Side-chain substitutions in a minibinder against a bacterial DUF4258 domain-containing protein

The site on this bacterial DUF4258 domain-containing protein posed a mixed chemical problem. Hydrophobic side chains lay close to carboxylates and amides, so a binder had to cover nonpolar surface without stranding polar groups away from water. All structures and binding effects described here were computed, not measured.

Target sequence: MYSAVLQRVRQKVRAGIYHLTQHAIEEMNHDDFFVEDLEHGIFSGKITERQKDLVTGEWKYVIIGNSTQKHKQIGVVLKEKHNVIIITVFWKVSK

Starting minibinder, 92 residues: MTAVERFIKEEYELAQRYIEKAKRLEELEENERRQIVNTLRYVIMPVQAELREDVSEEERKKLKEFLAFLEKKYKEIKKRAEKIDKERRALQ

Predicted structure:
């Protein structure tokens, strides 16, 4: 689902055409995420939902991807514009 | 204040917090030094992204000056952090 969007996002991330918000940077530092974890999550994951930003009218996409830890997944919330903008990064505990 | 000027101010404030921490790199843990270096790298990325946009010549000049400042600090702090980590591993 959303495979065309995910393909474009991955292309931009591979090309380095992305950046993080200050909120996302702070979350990465708090949870000891590195850019390699973020990129792995995007390349291994799937878009599981999209959310409309009620202020801007833009779509946000939620990617759930793999982790090196068996019981944890990585969540990434992003927008696709000229650049990919990483809004939120978080650990998701698998059941 | 223009949108570009506010953007630069906000990114500078974040970068400056970590540059300030970097004055005492030797007193930090290895993971803390790594986070400082990574944060400076992360702040550089949105500045580079703004330079890819269709900005005015004046805005481009301001962004390039800010980028040069960030890159200088990043290179200096990364080098210092790597030296400290290398020396401490040699003592193990």
């Amino acid at each position: 689902m959303y495979s065309a969007v995910l393909q474009r996002v991955r292309q931009k991330v591979r090309a380095g055409i992305y950046h993080l918000t200050q909120h996302a940077i702070e979350e990465m530092n708090h949870d000891d995420f590195f850019v390699e974890d973020l990129e792995h999550g995007i390349f291994s994951g799937k878009i599981t939902e999209r959310q409309k930003d009620l202020v801007t009218g833009e779509w946000k996409y939620v990617i759930i991807g793999n982790s090196t830890q068996k019981h944890k997944q990585i969540g990434v919330v992003l927008k696709e514009k000229h650049n990919v903008i990483i809004i939120t990064v978080f650990w998701k505990v698998s059941k | 204040m223009t949108a570009v000027e506010r953007f630069i101010k906000e990114e500078y404030e974040l970068a400056q917090r970590y540059i300030e921490k970097a004055k005492r790199l030797e007193e930090l843990e290895e993971n803390e030094r790594r986070q400082i270096v990574n944060t400076l790298r992360y702040v550089i990325m949105p500045v580079q992204a703004e330079l890819r946009e269709d900005v005015s010549e004046e805005e481009r000049k301001k962004l390039k000056e800010f980028l040069a400042f960030l890159e200088k600090k990043y290179k200096e702090i990364k080098k210092r952090a790597e030296k400290i980590d290398k020396e401490r591993r040699a003592l193990q």

The binder faced the site with helices 1 and 2. Each candidate was made from the running best, initially the starting design, and compared with it. Residues belong to the binder unless assigned to the target.

1. The Thr39Val variant was predicted to be less able to bind. Thr39, on helix 2, had hydrogen-bonded to target Asn29. Valine is similar in shape but lacks the hydroxyl, a plausible cause, although the variant could not be placed reliably on the target.

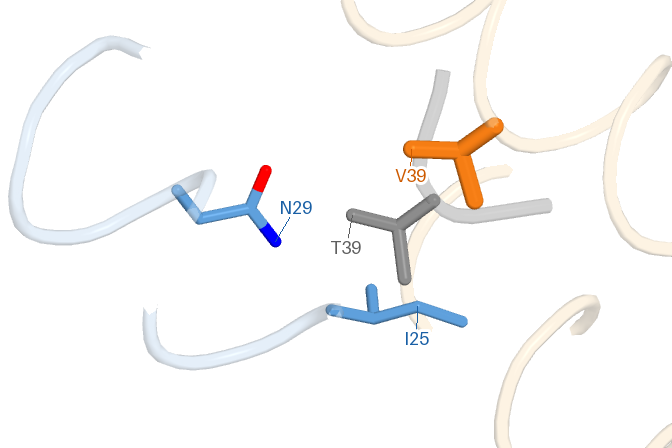
Thr39Val beside target Ile25 and Asn29, with the old side chain gray, the new one orange and target residues blue. Throughout, dashed lines are the polar contacts of just the one model drawn; the text goes by what most predictions agree on, which may be fewer bonds.

2. Gln35Lys was expected to strengthen the complex greatly and entered the running best. On helix 2, lysine kept glutamine's contact with target Asn29 and the hydrogen bond to its backbone, while the hydrogen bond to target Asp32 became a salt bridge. Charge pairing probably outweighed the loss of contact between Asn38 and target Phe34.

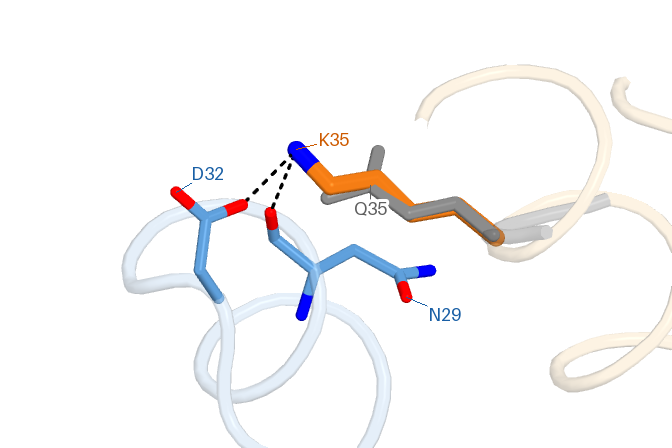
Gln35Lys beside target Asn29 and Asp32.

3. Leu14Ile was computationally classified as strongly affinity-reducing. Leu14, on helix 1, had rested against target Gln22 and Ile25. Branching nearer the backbone may have spoiled that fit or the helix, but no dependable model of the complex emerged.

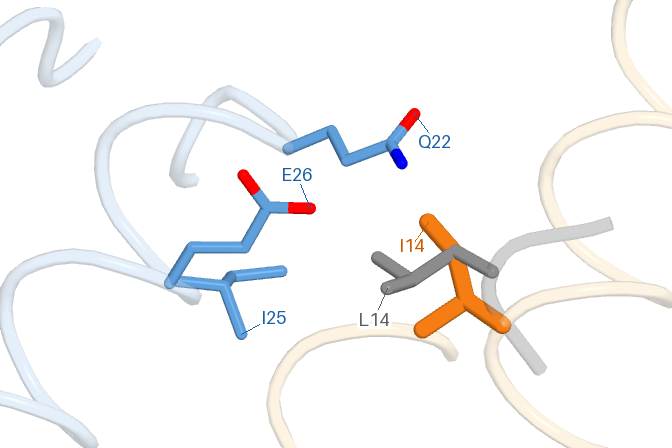
Leu14Ile beside target Gln22, Ile25 and Glu26.

4. Leu14Phe won by a wide margin in predicted binding and was carried forward. The ring retained contact with target Gln22 and Ile25 and also reached target Glu26, suggesting fuller coverage of that helix. Elsewhere, Arg52 met target Ile17 and Glu53 hydrogen-bonded to target His82, while Tyr18 lost its bond to target Asn29.

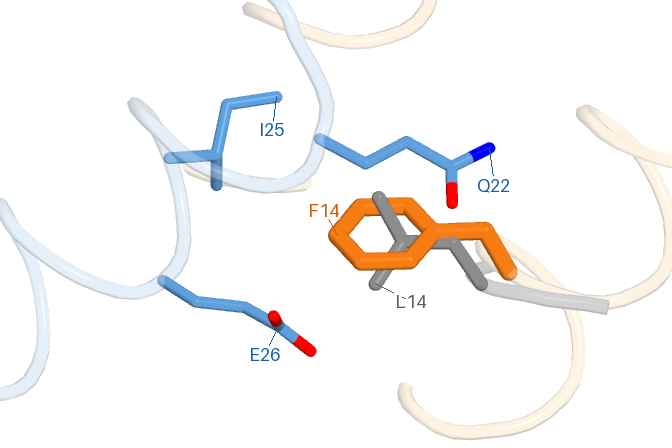
Leu14Phe beside target Gln22, Ile25 and Glu26.

5. The Pro46Ala variant was predicted to bind about equally well and was not retained. Both helix 2 residues touched target His19, so the proline ring seemed dispensable. Glu11 gained contact with target Gln22, and Glu53 lost its bond to target His82.

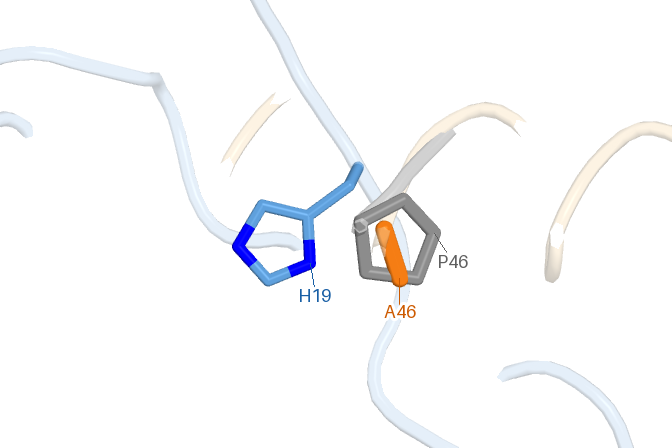
Pro46Ala beside target His19.

6. Tyr18Ser, Lys35Asn and Val43Phe together were expected to weaken the complex greatly. Tyr18 on helix 1 had only grazed target Glu26 and Asn29, as had Val43 on helix 2 with target Ile25. Asparagine could not supply lysine's salt bridge to target Asp32, but with combined substitutions and no reliable structure, the cause remained open.

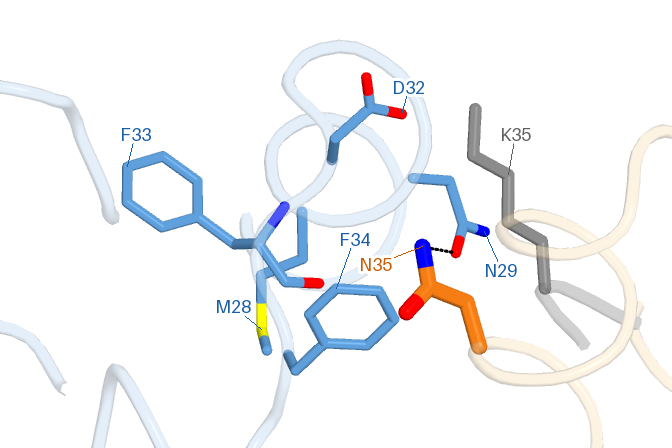
Lys35Asn beside target Met28, Asn29, Asp32, Phe33 and Phe34.

7. Thr39Val, now in the updated background, was again classed as reducing predicted affinity. Valine preserved threonine's packing against target Ile25 but lost the hydrogen bond to target Asn29, supporting the inference that the hydroxyl mattered.

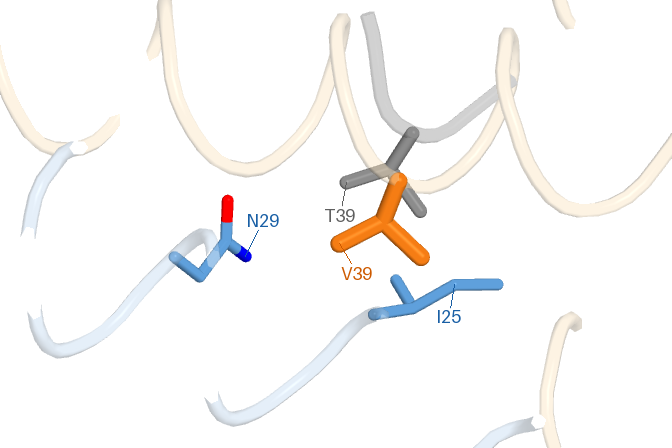
Thr39Val beside target Ile25 and Asn29.

8. Asn38Gln, Arg52Lys and Glu53Arg were jointly about neutral for predicted binding and were not retained. On helix 2, Gln38 packed against target Phe34, which asparagine had only brushed, and hydrogen-bonded to the backbone of target Phe33 and Val35. Lys52 and the adjoining loop residue Arg53 gave up their predecessors' contacts with target Ile17, His82 and Asn83, and Glu32 approached the like-charged target Asp32. Gains and losses may have cancelled, or all been small.

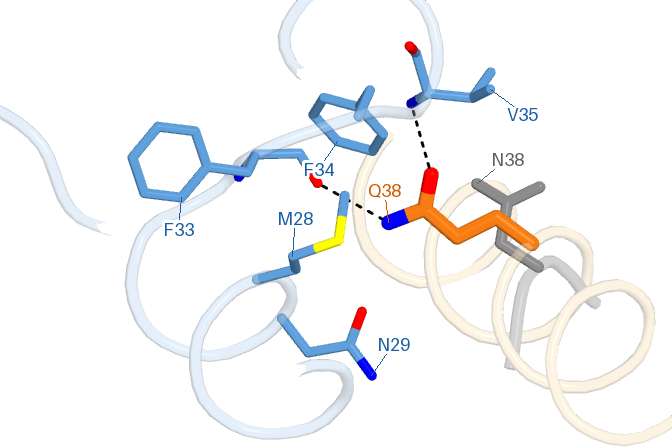
Asn38Gln beside target Met28, Asn29, Phe33, Phe34 and Val35.

9. Asn38Gln alone was predicted to leave binding about the same, and the running best stood. The longer amide again engaged target Phe33, Phe34 and Val35 and also hydrogen-bonded to target Asn29, while Arg34 paired with target Glu36. Glu53 lost its bond to target His82, but the contacts did not clearly explain the absence of a gain.

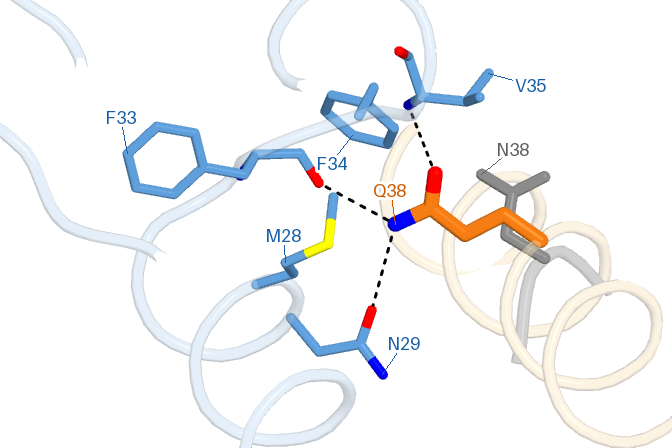
Asn38Gln beside target Met28, Asn29, Phe33, Phe34 and Val35.

10. Glu10Val was expected to leave the complex about as strong and was not kept. This helix 1 position hydrogen-bonded to target Gln22 through its own backbone, which valine did too.

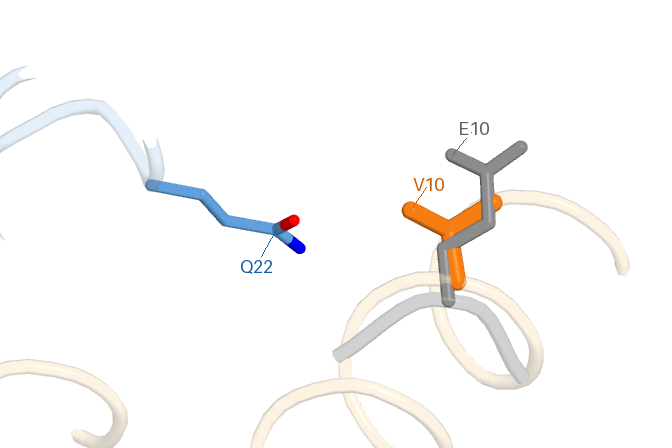
Glu10Val beside target Gln22.

11. Lys35Glu was computed to be strongly affinity-reducing. Glutamate still lay against target Asn29 but lost both the hydrogen bond to its backbone and the salt bridge to target Asp32. Repulsion between carboxylates probably added to the cost, consistent with lysine outperforming neutral glutamine here.

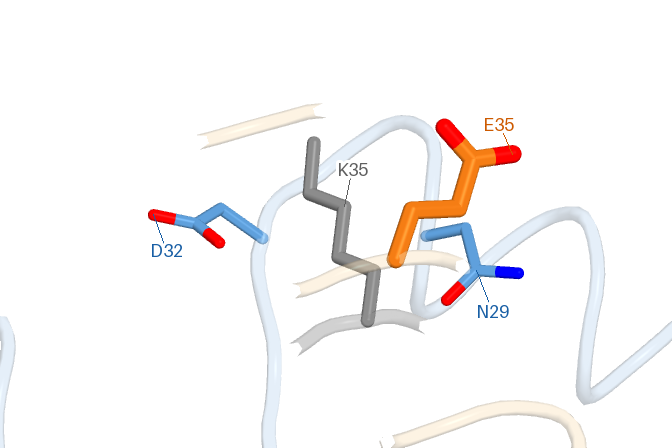
Lys35Glu beside target Asn29 and Asp32.

12. Asn31Lys was roughly neutral for predicted binding and was not adopted. On helix 2, it turned a hydrogen bond to target Asp32 into a salt bridge. With Lys35 already paired to that carboxylate, another positive charge may have had little to add.

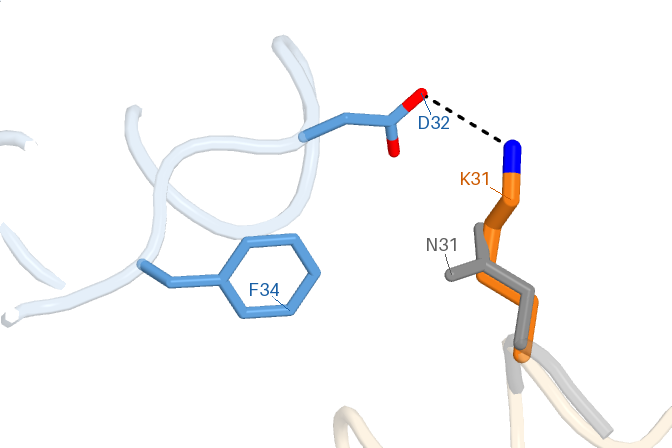
Asn31Lys beside target Asp32 and Phe34.

13. The Arg17Lys variant was modelled as about equally able to bind, so arginine stayed. Either side chain formed a salt bridge from helix 1 to target Glu26, suggesting no particular need for the guanidinium group.

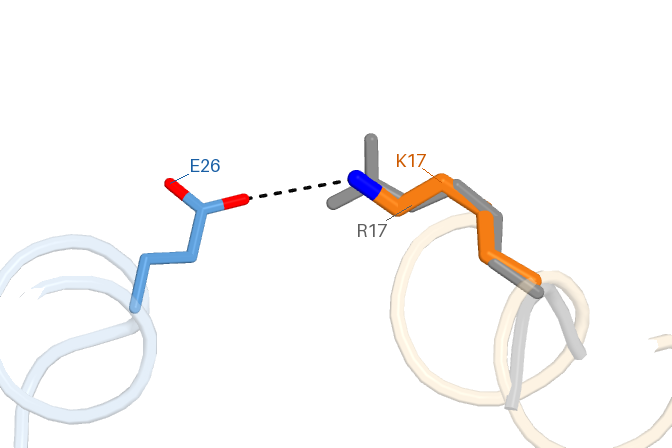
Arg17Lys beside target Glu26.

14. Pro46His was expected to leave the strength of the complex essentially unchanged and was not retained. Histidine kept the contact with target His19 and added a hydrogen bond to it, but Met45 lost contact with the same residue, possibly offsetting any benefit.

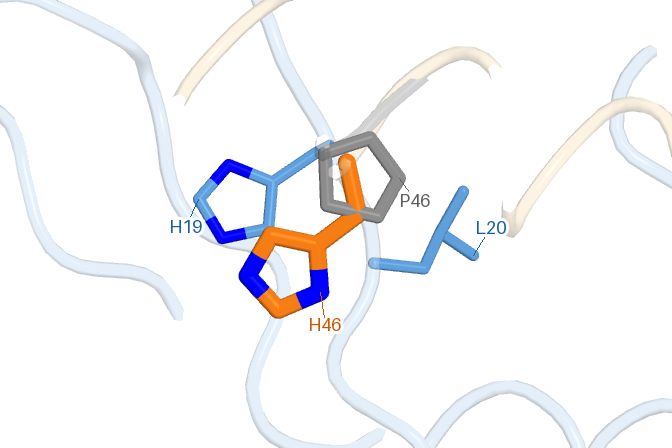
Pro46His beside target His19 and Leu20.

15. The combination of Asn38Gln, Tyr42Phe and Pro46Ala was computationally classified as affinity-enhancing and became the running best. On helix 2, Phe42 kept tyrosine's packing against target Leu20, Ile25, Met28 and Val35 but lost the hydrogen bond to the target Val35 backbone. Gln38 bonded to that backbone, to that of target Phe33 and to target Asn29. Arg34 gained a salt bridge to target Glu36, while Ala46 only skimmed target His19. Glutamine may have taken over the hydroxyl's role. Asn38Gln and Pro46Ala had each been neutral, but Tyr42Phe was never tested alone, so no single substitution could be credited.

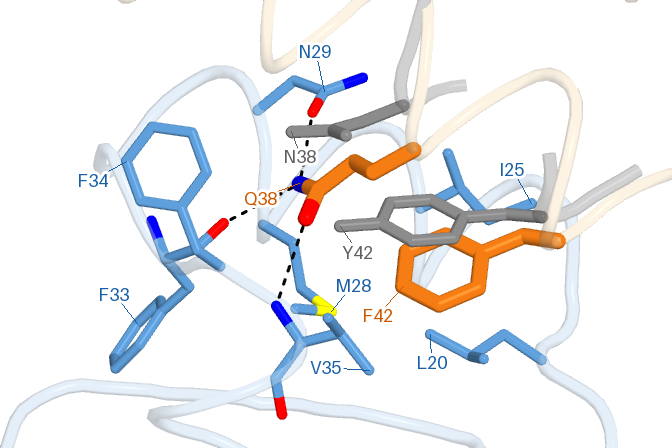
Tyr42Phe and Asn38Gln beside target Leu20, Ile25, Met28, Asn29, Phe33, Phe34 and Val35.

16. Arg34Asn, Lys35Ala and Arg52Leu together lost heavily in predicted binding. These helix 2 substitutions removed, respectively, the salt bridge to target Glu36, the salt bridge to target Asp32, and the contacts with target Ile17 and Asn83. Ala35 also lacked lysine's hydrogen bond to the target Asn29 backbone. Earlier candidates made position 35 a likely contributor, although its share was not isolated.

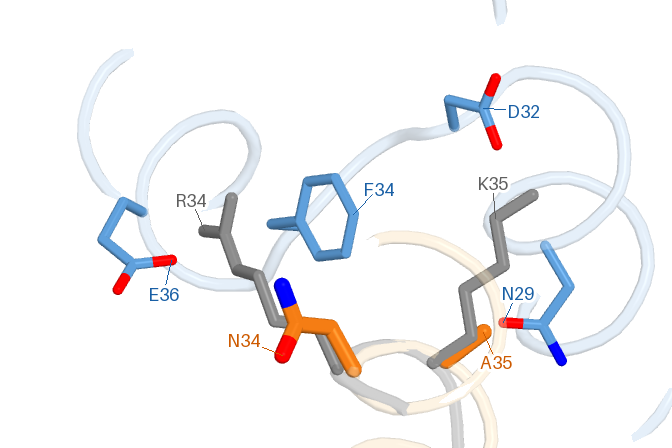
Lys35Ala and Arg34Asn beside target Asn29, Asp32, Phe34 and Glu36.

17. The Asn31Leu variant was predicted to bind about as well and was not kept. Both side chains lay against target Phe34, and Gln38 lost its hydrogen bond to target Asn29. Extra hydrophobicity here apparently offered no net benefit.

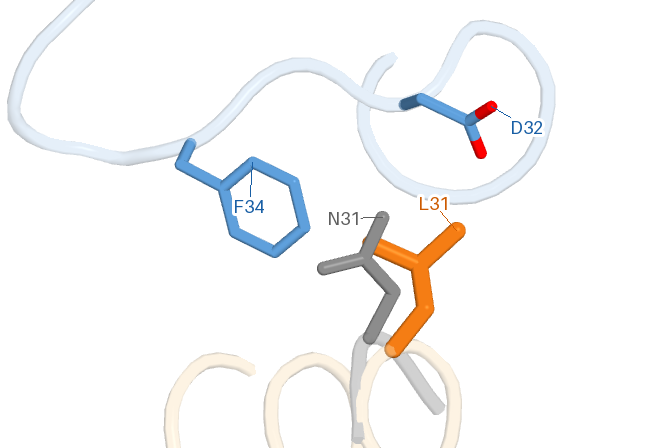
Asn31Leu beside target Asp32 and Phe34.

18. Arg17Val was expected to leave the complex about as stable, and the running best stood. Valine made no persistent target contact, so the salt bridge to target Glu26 disappeared, while Tyr18 regained its hydrogen bond to target Asn29. The bridge may have been worth little, or the restored bond may have compensated.

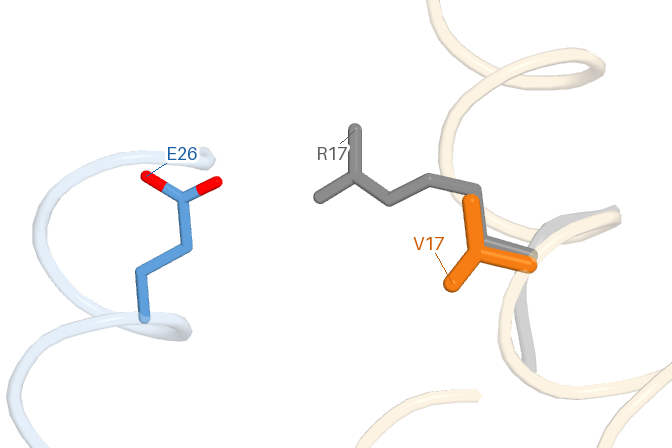
Arg17Val beside target Glu26.

19. Phe14Trp was computed to be affinity-reducing. Tryptophan still covered target Gln22 and Ile25 and exchanged packing against target Glu26 for a hydrogen bond. However, Glu10 and Glu11 lost their contacts with target Gln22, and Arg17 its salt bridge to target Glu26. The larger ring may have displaced neighbouring parts of helix 1.

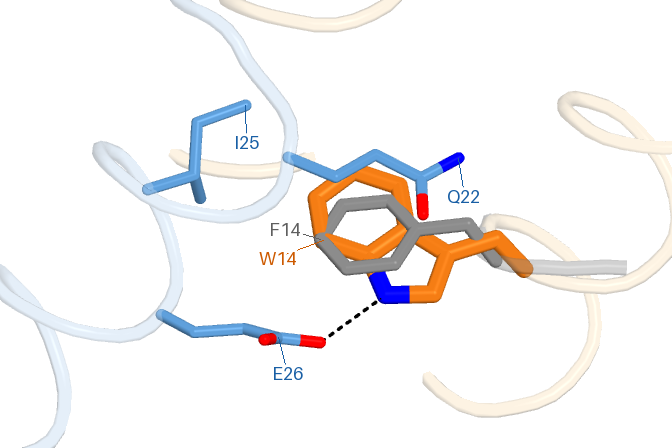
Phe14Trp beside target Gln22, Ile25 and Glu26.

The best design overall was candidate 15, which carried Leu14Phe, Gln35Lys, Asn38Gln, Tyr42Phe and Pro46Ala. It was predicted to bind far better than the start, and its interface was modelled with confidence.

Final sequence: MTAVERFIKEEYEFAQRYIEKAKRLEELEENERRKIVQTLRFVIMAVQAELREDVSEEERKKLKEFLAFLEKKYKEIKKRAEKIDKERRALQ

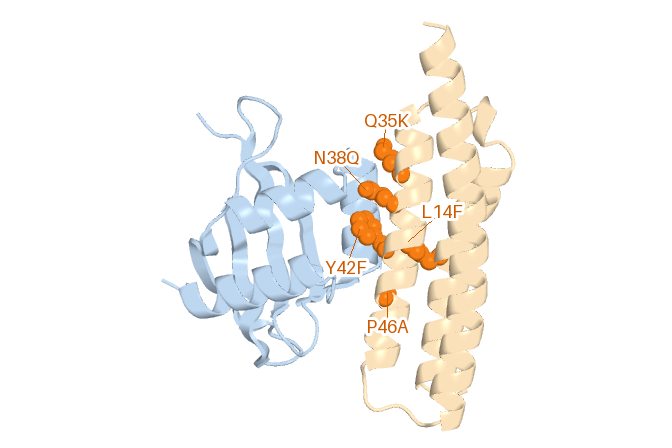
The whole final complex, with the target pale blue, the binder pale orange and side chains that differ from the start as orange spheres.

The predictions pointed most clearly to positions 14, 35 and 39. They favored phenylalanine at 14 against target Gln22, Ile25 and Glu26, lysine at 35 opposite target Asp32, and threonine at 39 with its hydroxyl bonded to target Asn29. They also favored, as a set, Phe42 on the hydrophobic patch, Gln38 reaching the target backbone, and Ala46. Arg34 and Arg52 made supporting contacts whose individual value was not isolated, while positions 10, 17, 31 and 46 tolerated every single substitution tried. The models argued against isoleucine or tryptophan at 14, a negative charge at 35, losing the hydroxyl at 39, and removing the positive charges at 34, 35 and 52 together. Added hydrogen bonds or salt bridges did not in themselves ensure better predicted binding.